# Nanobody variants against a Micromonospora flavin reductase

The target is a flavin reductase from Micromonospora.

Target sequence: MSTSNRSSVHDRQGRAVRPHTPMRPLWLCRVCAAPWPCQPARLLLLMEYRRDRVGLSVYLAGQLFEATGDLVRLNPNPAPTPQELFERFLAWTAEARGVV

Starting nanobody, numbered sequentially along the chain: QVQLVESGGGLVQPGGSLRLSCAASGFSLATAIRGAMGWFRQAPGQGLEAVAAIRLGSGSMYYADSVKGRFTISRDNSKNTLYLQMNSLRAEDTAVYYCAAVLDISSPDPDAEKYWGQGTLVTVSS

Computed backbone of the complex, before any changes:
């Protein structure tokens, strides 16, 4: 995954905005502690892939595969269900597409 | 209900050491096996960044590249407390350090399960 395009972005208080990327193997955001993809990460991904819906789905499916290995292995009882993982990584991309 | 209270910050010279503590109440580190805890920091004019984190069930750990080899996250379940041992401190480590907890790292609803302490200031004199 490329980390391009995140430098020089600032929040409303003028602070530099750090990239919202996952802490592996926990899969929490390294900025806001939310389960990744957090809301800021989702927004950025939708903007980056606004003309490539298939590419976004492929990228997130790859991330889902990696997260499944980390989270199921680390949390075997109860492990996250396939529905929970789909909702977390993929389902939101279809709902947000109507905006682009 | 859930509370996190940090302590151990202060003024230290470059190359020095500090140990931060985060006392948790409202949940048990020993039984919150779906959870994780960690340390985040915010330097003046910068956004929050993760420093180190630990999965409470398995003990799996994350360290930021900037602190790897210098900082050690640990916990003492009998005291319900998370620790950050900070060695070889540098001016760049000056920040407010926050303890955070996520009680279910598999949850799709991140905002309802995150808890933050009030922060403890670490100043490394230049």
């Amino acid at each position: 995954m490329s980390t391009s395009n995140r430098s020089s972005v600032h929040d409303r208080q003028g602070r530099a905005v750090r990239p919202h990327t996952p802490m592996r193997p926990l899969w929490l955001c390294r900025v806001c502690a939310a389960p990744w993809p957090c809301q800021p990460a989702r927004l950025l991904l939708l903007m980056e892939y606004r003309r490539d819906r298939v590419g976004l789905s492929v990228y997130l499916a790859g991330q889902l595969f990696e997260a499944t290995g980390d989270l199921v292995r680390l949390n075997p009882n109860p492990a996250p269900t396939p529905q929970e993982l789909f909702e977390r990584f993929l389902a939101w991309t279809a709902e947000a597409r109507g905006v682009v | 209900q859930v509370q996190l209270v940090e302590s151990g910050g202060g003024l230290v010279q470059p190359g020095g050491s500090l140990r931060l503590s985060c006392a948790a109440s409202g949940f048990s580190l020993a039984t919150a096996i779906r959870g994780a805890m960690g340390w985040f920091r915010q330097a003046p004019g910068q956004g929050l960044e993760a420093v180190a984190a630990i999965r409470l069930g398995s003990g799996s750990m994350y360290y930021a590249d900037s602190v790897k080899g210098r900082f050690t996250i640990s916990r003492d379940n009998s005291k319900n407390t998370l620790y950050l041992q900070m060695n070889s401190l540098r001016a760049e480590d000056t920040a407010v350090y926050y303890c955070a907890a996520v009680l279910d790292i598999s949850s799709p609803d991140p905002d309802a399960e995150k808890y933050w302490g009030q922060g403890t200031l670490v100043t490394v004199s230049s």

All complexes are modelled, so structures and binding outcomes alike are predictions, not measurements.

## 1. p.Ala36Leu, p.Ile105Phe, p.Ser107Tyr

Once these replacements are made, the binder is predicted to grip the target far more loosely than its parent, the starting design. In the parent's CDR3, Ile105 rests against target Leu28 and Leu71, while binder Ala36 and Ser107 only graze the surface. All three side chains grow, so crowding is plausible, but the variant cannot be placed reliably.

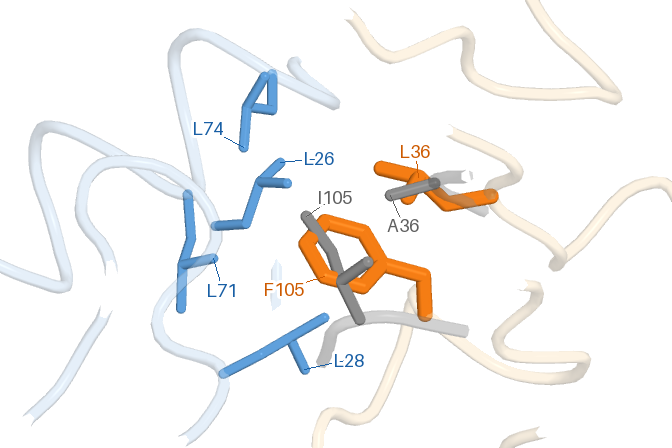
p.Ile105Phe and p.Ala36Leu (old side chains gray, new orange) with target Leu26, Leu28, Leu71 and Leu74 (blue). Here and below, any dashes link polar atoms that lie close in one sampled model; the discussion ignores those that don't recur across predictions.

## 2. p.Ala53Val, p.Tyr62Phe

This variant's predicted engagement with the target fades sharply. Both CDR2 positions keep their packing against target Met23 and add target Leu26, and binder Gln46 gains a hydrogen bond to target Arg18. The contacts do not explain the decline.

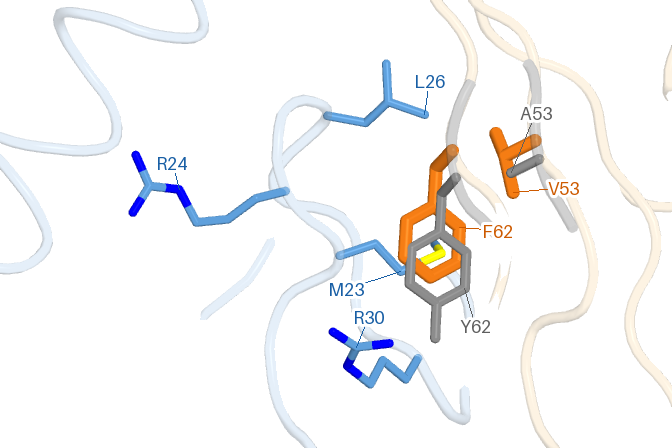
p.Tyr62Phe and p.Ala53Val with target Met23, Arg24, Leu26 and Arg30.

## 3. p.Arg34Lys, p.Tyr62Phe

These replacements in CDR1 and CDR2 favor predicted binding, and the variant becomes the parent. Lys34 stays against target Pro78 but loses arginine's hydrogen bond to that backbone. Phe62, lacking the hydroxyl, meets target Arg30 as well as Met23. Because variant 2 shares p.Tyr62Phe, valine at binder position 53 is the likelier liability there.

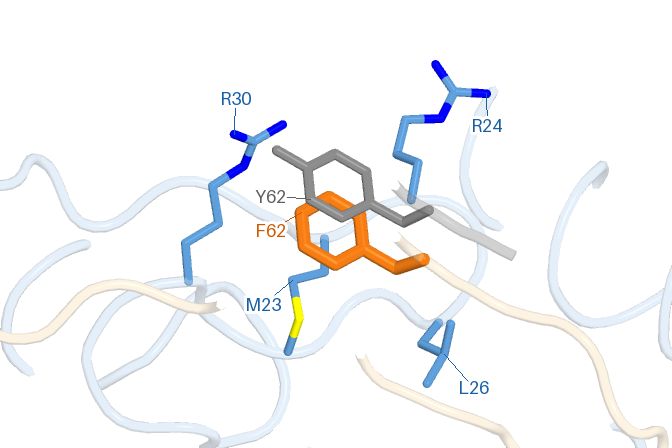
p.Tyr62Phe with target Met23, Arg24, Leu26 and Arg30.

## 4. p.Ile33Val, p.Phe62Val, p.Val102Tyr

With these changes, the binder is expected to hold the target much more loosely than the parent does. No dependable pose emerges. Valine shortens binder Ile33 beside target Pro78 and removes the Phe62 ring from target Met23 and Arg30. Tyrosine may be too large where binder Val102 meets target Leu28 and Ala33.

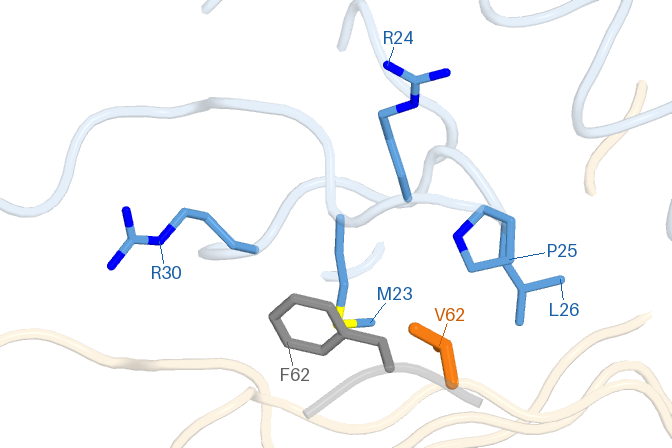
p.Phe62Val with target Met23, Leu26 and Arg30.

## 5. p.Ile105Tyr, p.Pro108Tyr, p.Pro110Glu

Modelled engagement falls steeply in this CDR3 variant. Tyr105 keeps the backbone hydrogen bond to target Arg88 but leaves target Leu28. Tyr108 exchanges a hydrogen bond with target Arg42 for one to the target Glu84 backbone. Glu110 retains target Gln39 but loses Cys38 and Arg42. Lost packing and a loop no longer stiffened by prolines may both contribute.

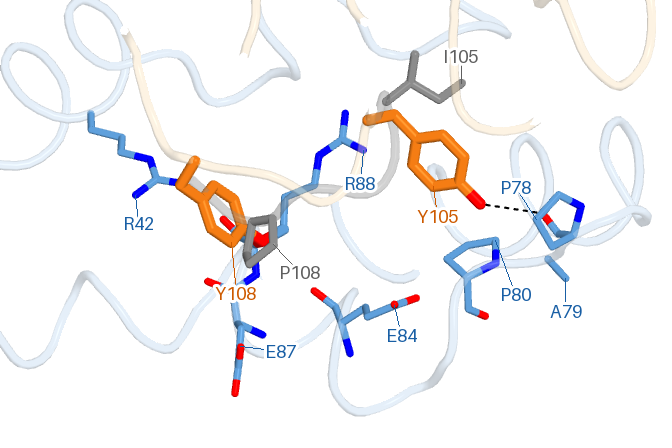
p.Pro108Tyr and p.Ile105Tyr, with the old binder overlaid on the new pose, near target Arg42, Glu84, Glu87 and Arg88.

## 6. p.Phe62Leu, p.Ser106Lys

This pair strongly disfavors computed binding and leaves the pose unresolved. Leu62 may cover target Met23 and Arg30 less well than a flat ring, and Lys106 puts a long, charged chain where a small serine adjoins target Pro80.

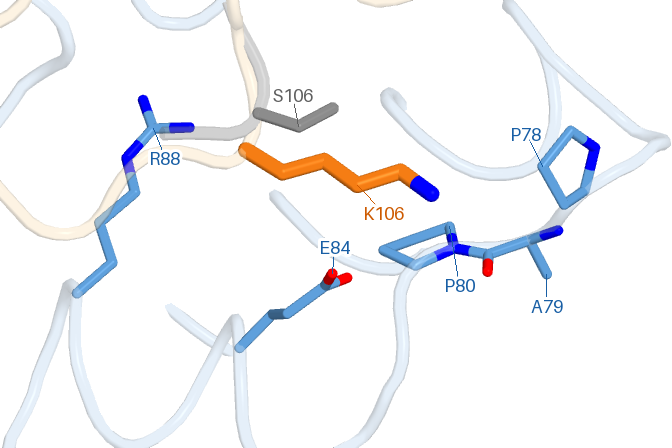
p.Ser106Lys with target Pro78, Pro80, Glu84 and Arg88.

## 7. p.Lys34Ile, p.Lys114Leu

Once both lysines are replaced, the predicted grip is looser than the parent's. Ile34 preserves contact with target Pro78. In CDR3, Leu114 keeps target Ala33 and Ala34 but no longer reaches Cys32, and binder Val102 slips off target Ala33. Thinner coverage of this target loop may account for the loss.

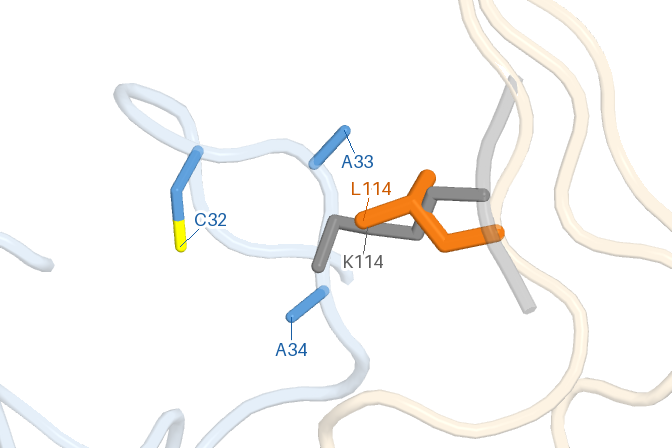
p.Lys114Leu with target Cys32, Ala33 and Ala34.

## 8. p.Lys34Gln, p.Ser106Ile, p.Ser107His

This variant's engagement is predicted to fade. Ile106 adds target Pro76, and His107 hydrogen-bonds to target Glu84 and the Pro78 backbone. However, Gln34 has no stable partner, and binder Ala53, Val102 and Ile105 lose their respective links to target Met23, Ala33 and Arg88. The new contacts apparently do not repay those displaced.

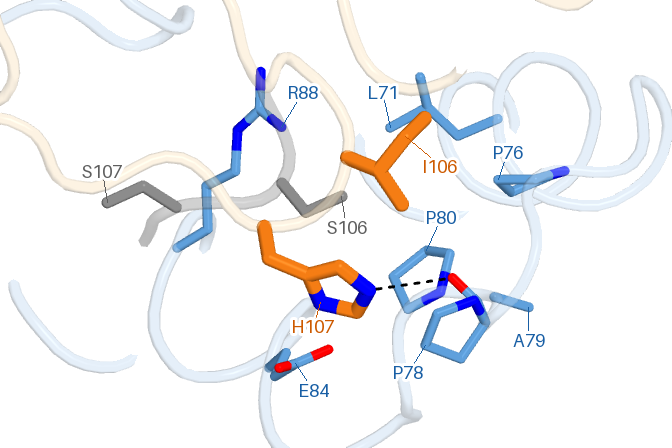
p.Ser106Ile and p.Ser107His with target Pro76, Pro78, Pro80 and Glu84.

## 9. p.Arg55Ser, p.Phe62Gln

These CDR2 replacements heavily disfavor modelled binding. Ser55 gives up arginine's hydrogen bonds to the target backbone at Asn75 and Pro78. Gln62 keeps target Met23 and bonds to the Arg24 backbone but leaves Arg30. Gains by binder Ile105 at target Leu71 and Leu74, and by binder Ser106 at target Asn75, seem insufficient to compensate.

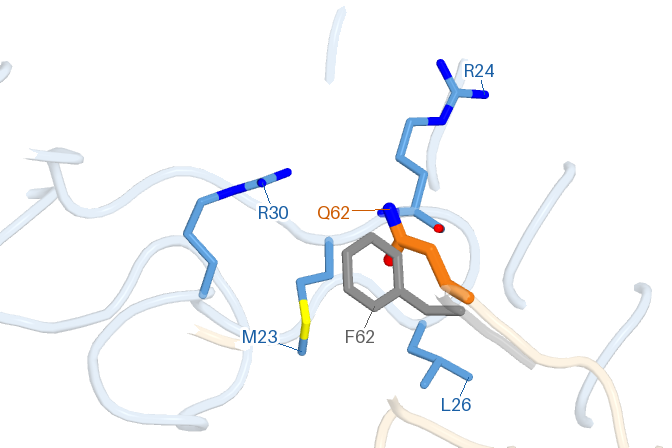
p.Phe62Gln with target Met23, Arg24, Leu26 and Arg30.

## 10. p.Ala36Tyr, p.Pro110Met

After these replacements, the binder is expected to grip far more loosely, and its placement is uncertain. Tyr36 may not fit where alanine skims target Leu26 and Leu28. Met110 removes a rigid ring that lies against target Cys38, Gln39 and Arg42.

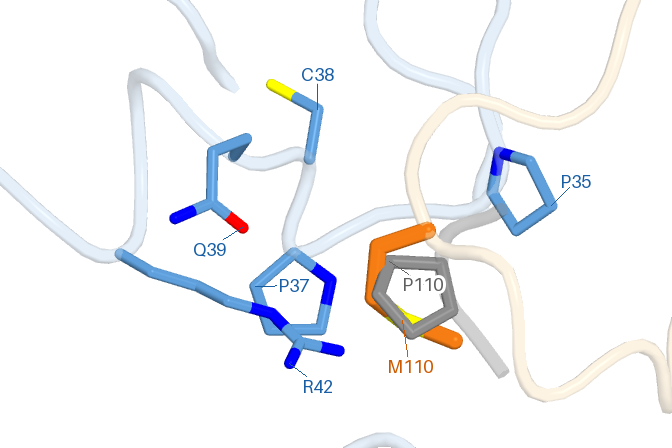
p.Pro110Met with target Cys38, Gln39 and Arg42.

## 11. p.Ile33Met, p.Phe62Met

Predicted engagement drops markedly, with no trustworthy complex to inspect. Flexible methionines may substitute poorly for branched Ile33 against target Pro78 and aromatic Phe62 against target Met23 and Arg30.

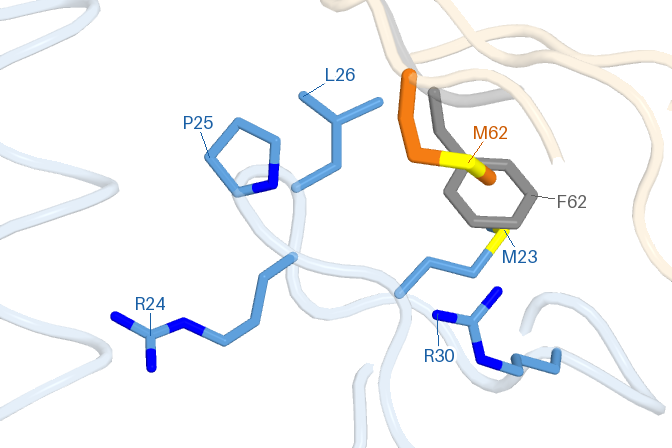
p.Phe62Met with target Met23, Leu26 and Arg30.

## 12. p.Ala53Ile, p.Val102Tyr, p.Ser106Met

Together, these changes strongly disfavor predicted binding. The parent's compact Ala53, Val102 and Ser106 already touch the target, at Met23, Leu28 and Pro80 respectively. Enlarging them may obstruct close approach, although no reliable pose confirms this.

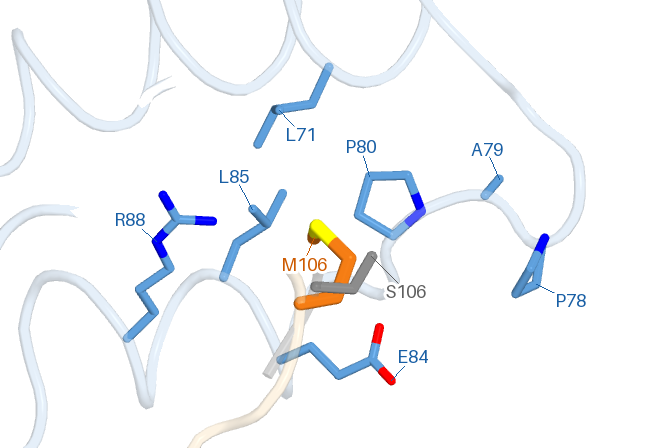
p.Ser106Met with target Leu71, Pro80, Glu84 and Arg88.

## 13. p.Ala112Val, p.Lys114Arg

Once these CDR3 replacements are made, the binder is predicted to grip more tightly, and both are carried forward. Val112 offers more nonpolar surface to target Pro35. Arg114 keeps target Ala33 and Ala34 and hydrogen-bonds to the Cys32 backbone, an interaction well suited to a guanidinium group. Binder Gly47 also gains a backbone hydrogen bond with target Ala16. Neither replacement can be credited alone.

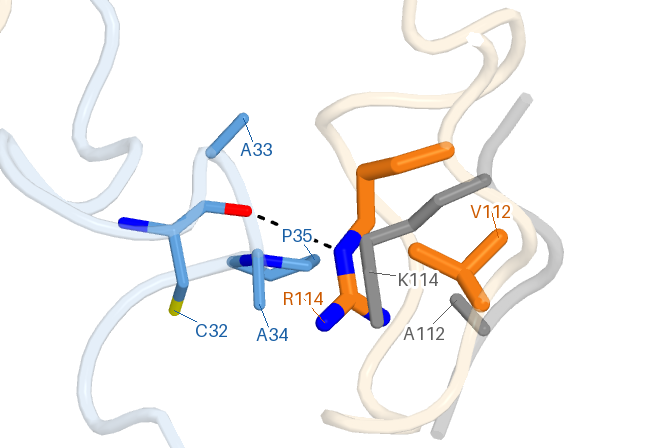
p.Lys114Arg and p.Ala112Val with target Cys32, Ala33, Ala34 and Pro35.

## 14. p.Arg55Tyr, p.Pro108His, p.Pro110Gln

This variant's computed engagement remains about steady, and the parent is retained. Tyr55 trades target Leu26 and Asn75 for Leu74. His108 keeps target Arg88 but loses Glu84 and Glu87, while Gln110 leaves target Cys38 and hydrogen-bonds to Gln39. Gains and losses plausibly cancel.

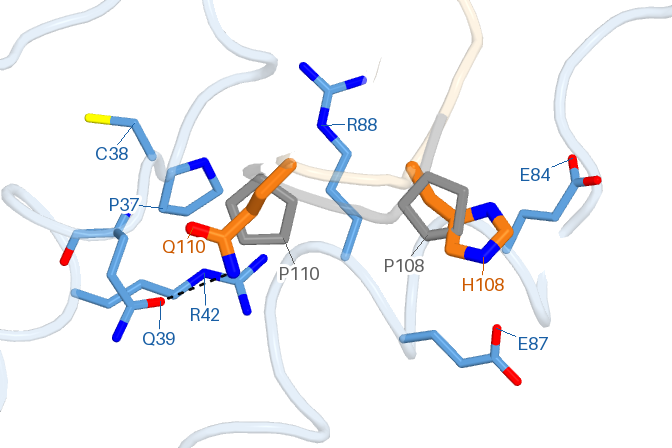
p.Pro110Gln and p.Pro108His with target Gln39, Arg42, Glu84 and Arg88.

## 15. p.Lys34Arg, p.Met61Thr

This pair has a roughly neutral influence on predicted binding and is not kept. Arg34 adds a salt bridge to target Glu84, while Thr61, like methionine, only brushes target Arg24, Pro25 and Leu26. The charge pair brings no evident benefit, perhaps because forming it costs interactions with water.

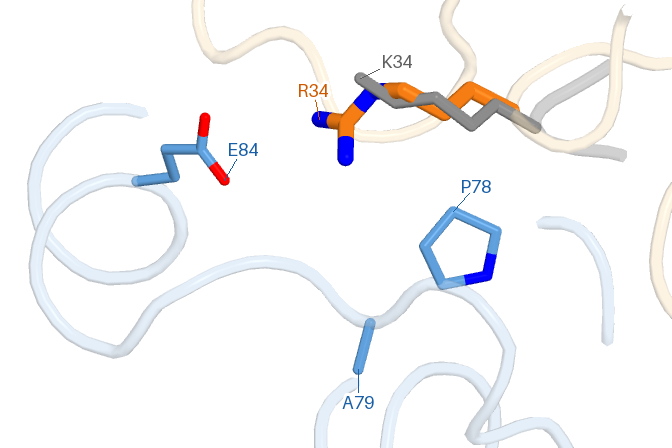
p.Lys34Arg with target Pro78, Ala79 and Glu84.

## 16. p.Lys34Val, p.Ser107Asp, p.Asp109Ser

With these replacements, the modelled grip is looser than the parent's. Val34 still meets target Pro78, but the marginal contacts of binder positions 107 and 109 dwindle, and binder Ser106 loses target Pro80. Moving the negative charge along CDR3 may unsettle the loop.

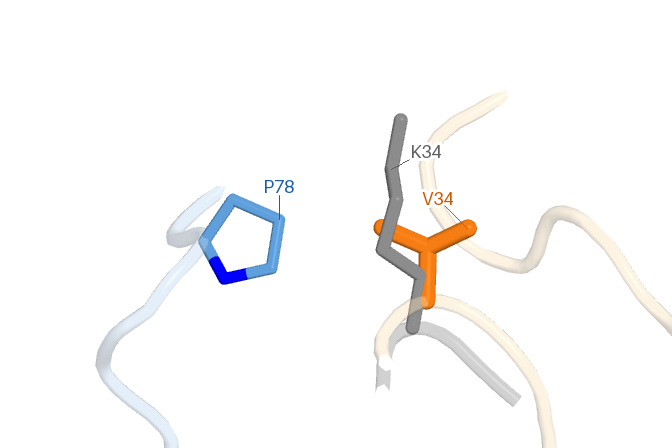
p.Lys34Val with target Pro78.

## 17. p.Phe62Ile, p.Pro108Leu

Engagement is predicted to weaken greatly, and the model settles on no clear pose. Ile62 removes the ring that covers target Met23 and Arg30, while Leu108 replaces a proline seated against target Glu84, Glu87 and Arg88. Either could be responsible.

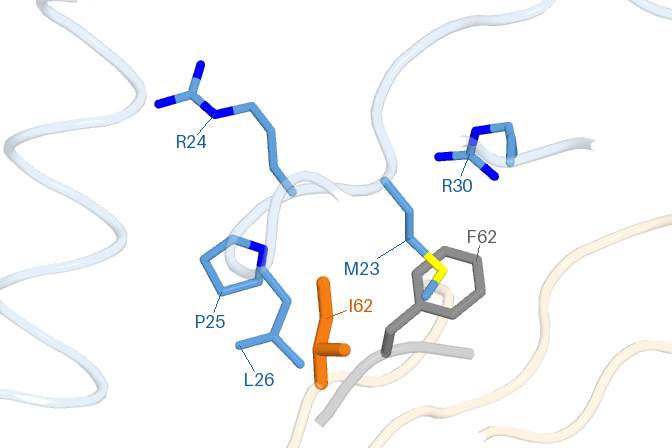
p.Phe62Ile with target Met23, Leu26 and Arg30.

## 18. p.Lys34Arg, p.Arg55Ala, p.Phe62Tyr

These replacements favor predicted binding and are all kept. Arg34 reaches target Asn75 and hydrogen-bonds to the Pro78 backbone, while Tyr62 keeps target Met23 but not Arg30. Ala55 lies against target Leu74, binder Ile105 gains target Leu71 and Leu74, and binder Ser106 hydrogen-bonds to target Asn75. The same CDR3 gains accompany serine at binder position 55 in variant 9, suggesting that a small residue makes room for the loop. That variant's poor outcome may reflect its missing ring at position 62.

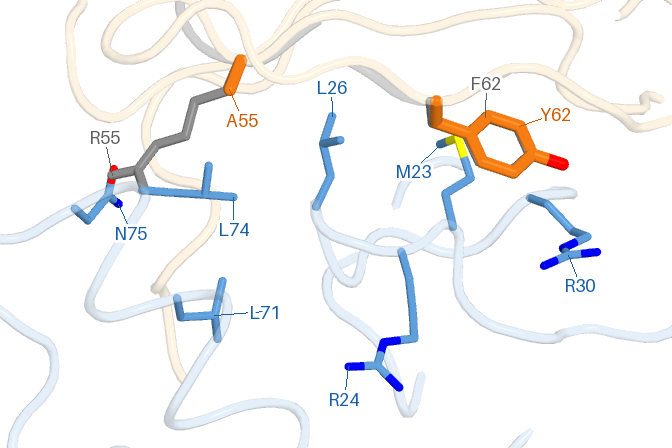
p.Arg55Ala and p.Phe62Tyr with target Met23, Arg30, Leu71, Leu74 and Asn75.

## What the predictions favor

Variant 18 is the best overall and is predicted to bind far better than the start, from which it differs by p.Arg55Ala, p.Ala112Val and p.Lys114Arg.

Final sequence: QVQLVESGGGLVQPGGSLRLSCAASGFSLATAIRGAMGWFRQAPGQGLEAVAAIALGSGSMYYADSVKGRFTISRDNSKNTLYLQMNSLRAEDTAVYYCAAVLDISSPDPDVERYWGQGTLVTVSS

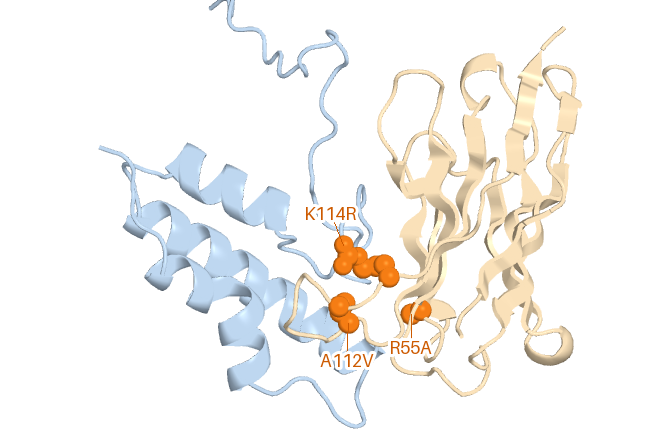
The final complex, with the target pale blue, the binder pale orange and side chains that differ from the start as orange spheres.

The predictions favor close nonpolar packing supported by hydrogen bonds to the target backbone. The target's Met23–Pro35 stretch is covered by binder framework residues Phe40, Ala50 and Trp116, none of which is varied, together with an aromatic ring at 62, valines at 102 and 112, and arginine at 114. The target's Leu71–Pro80 stretch is best matched by binder Ile105, small residues at 55 and 106, and arginine or lysine at 34. Binder Pro108 and Pro110 extend the interface to target Glu84 and Gln39, although variant 14 tolerates their replacement.

The predictions disfavor every variant with a nonaromatic residue at binder position 62, or with added bulk at 36, 53, 102, 105 or 106. Because replacements always come in combination, these preferences are inferences, and added contacts alone do not ensure better predicted binding.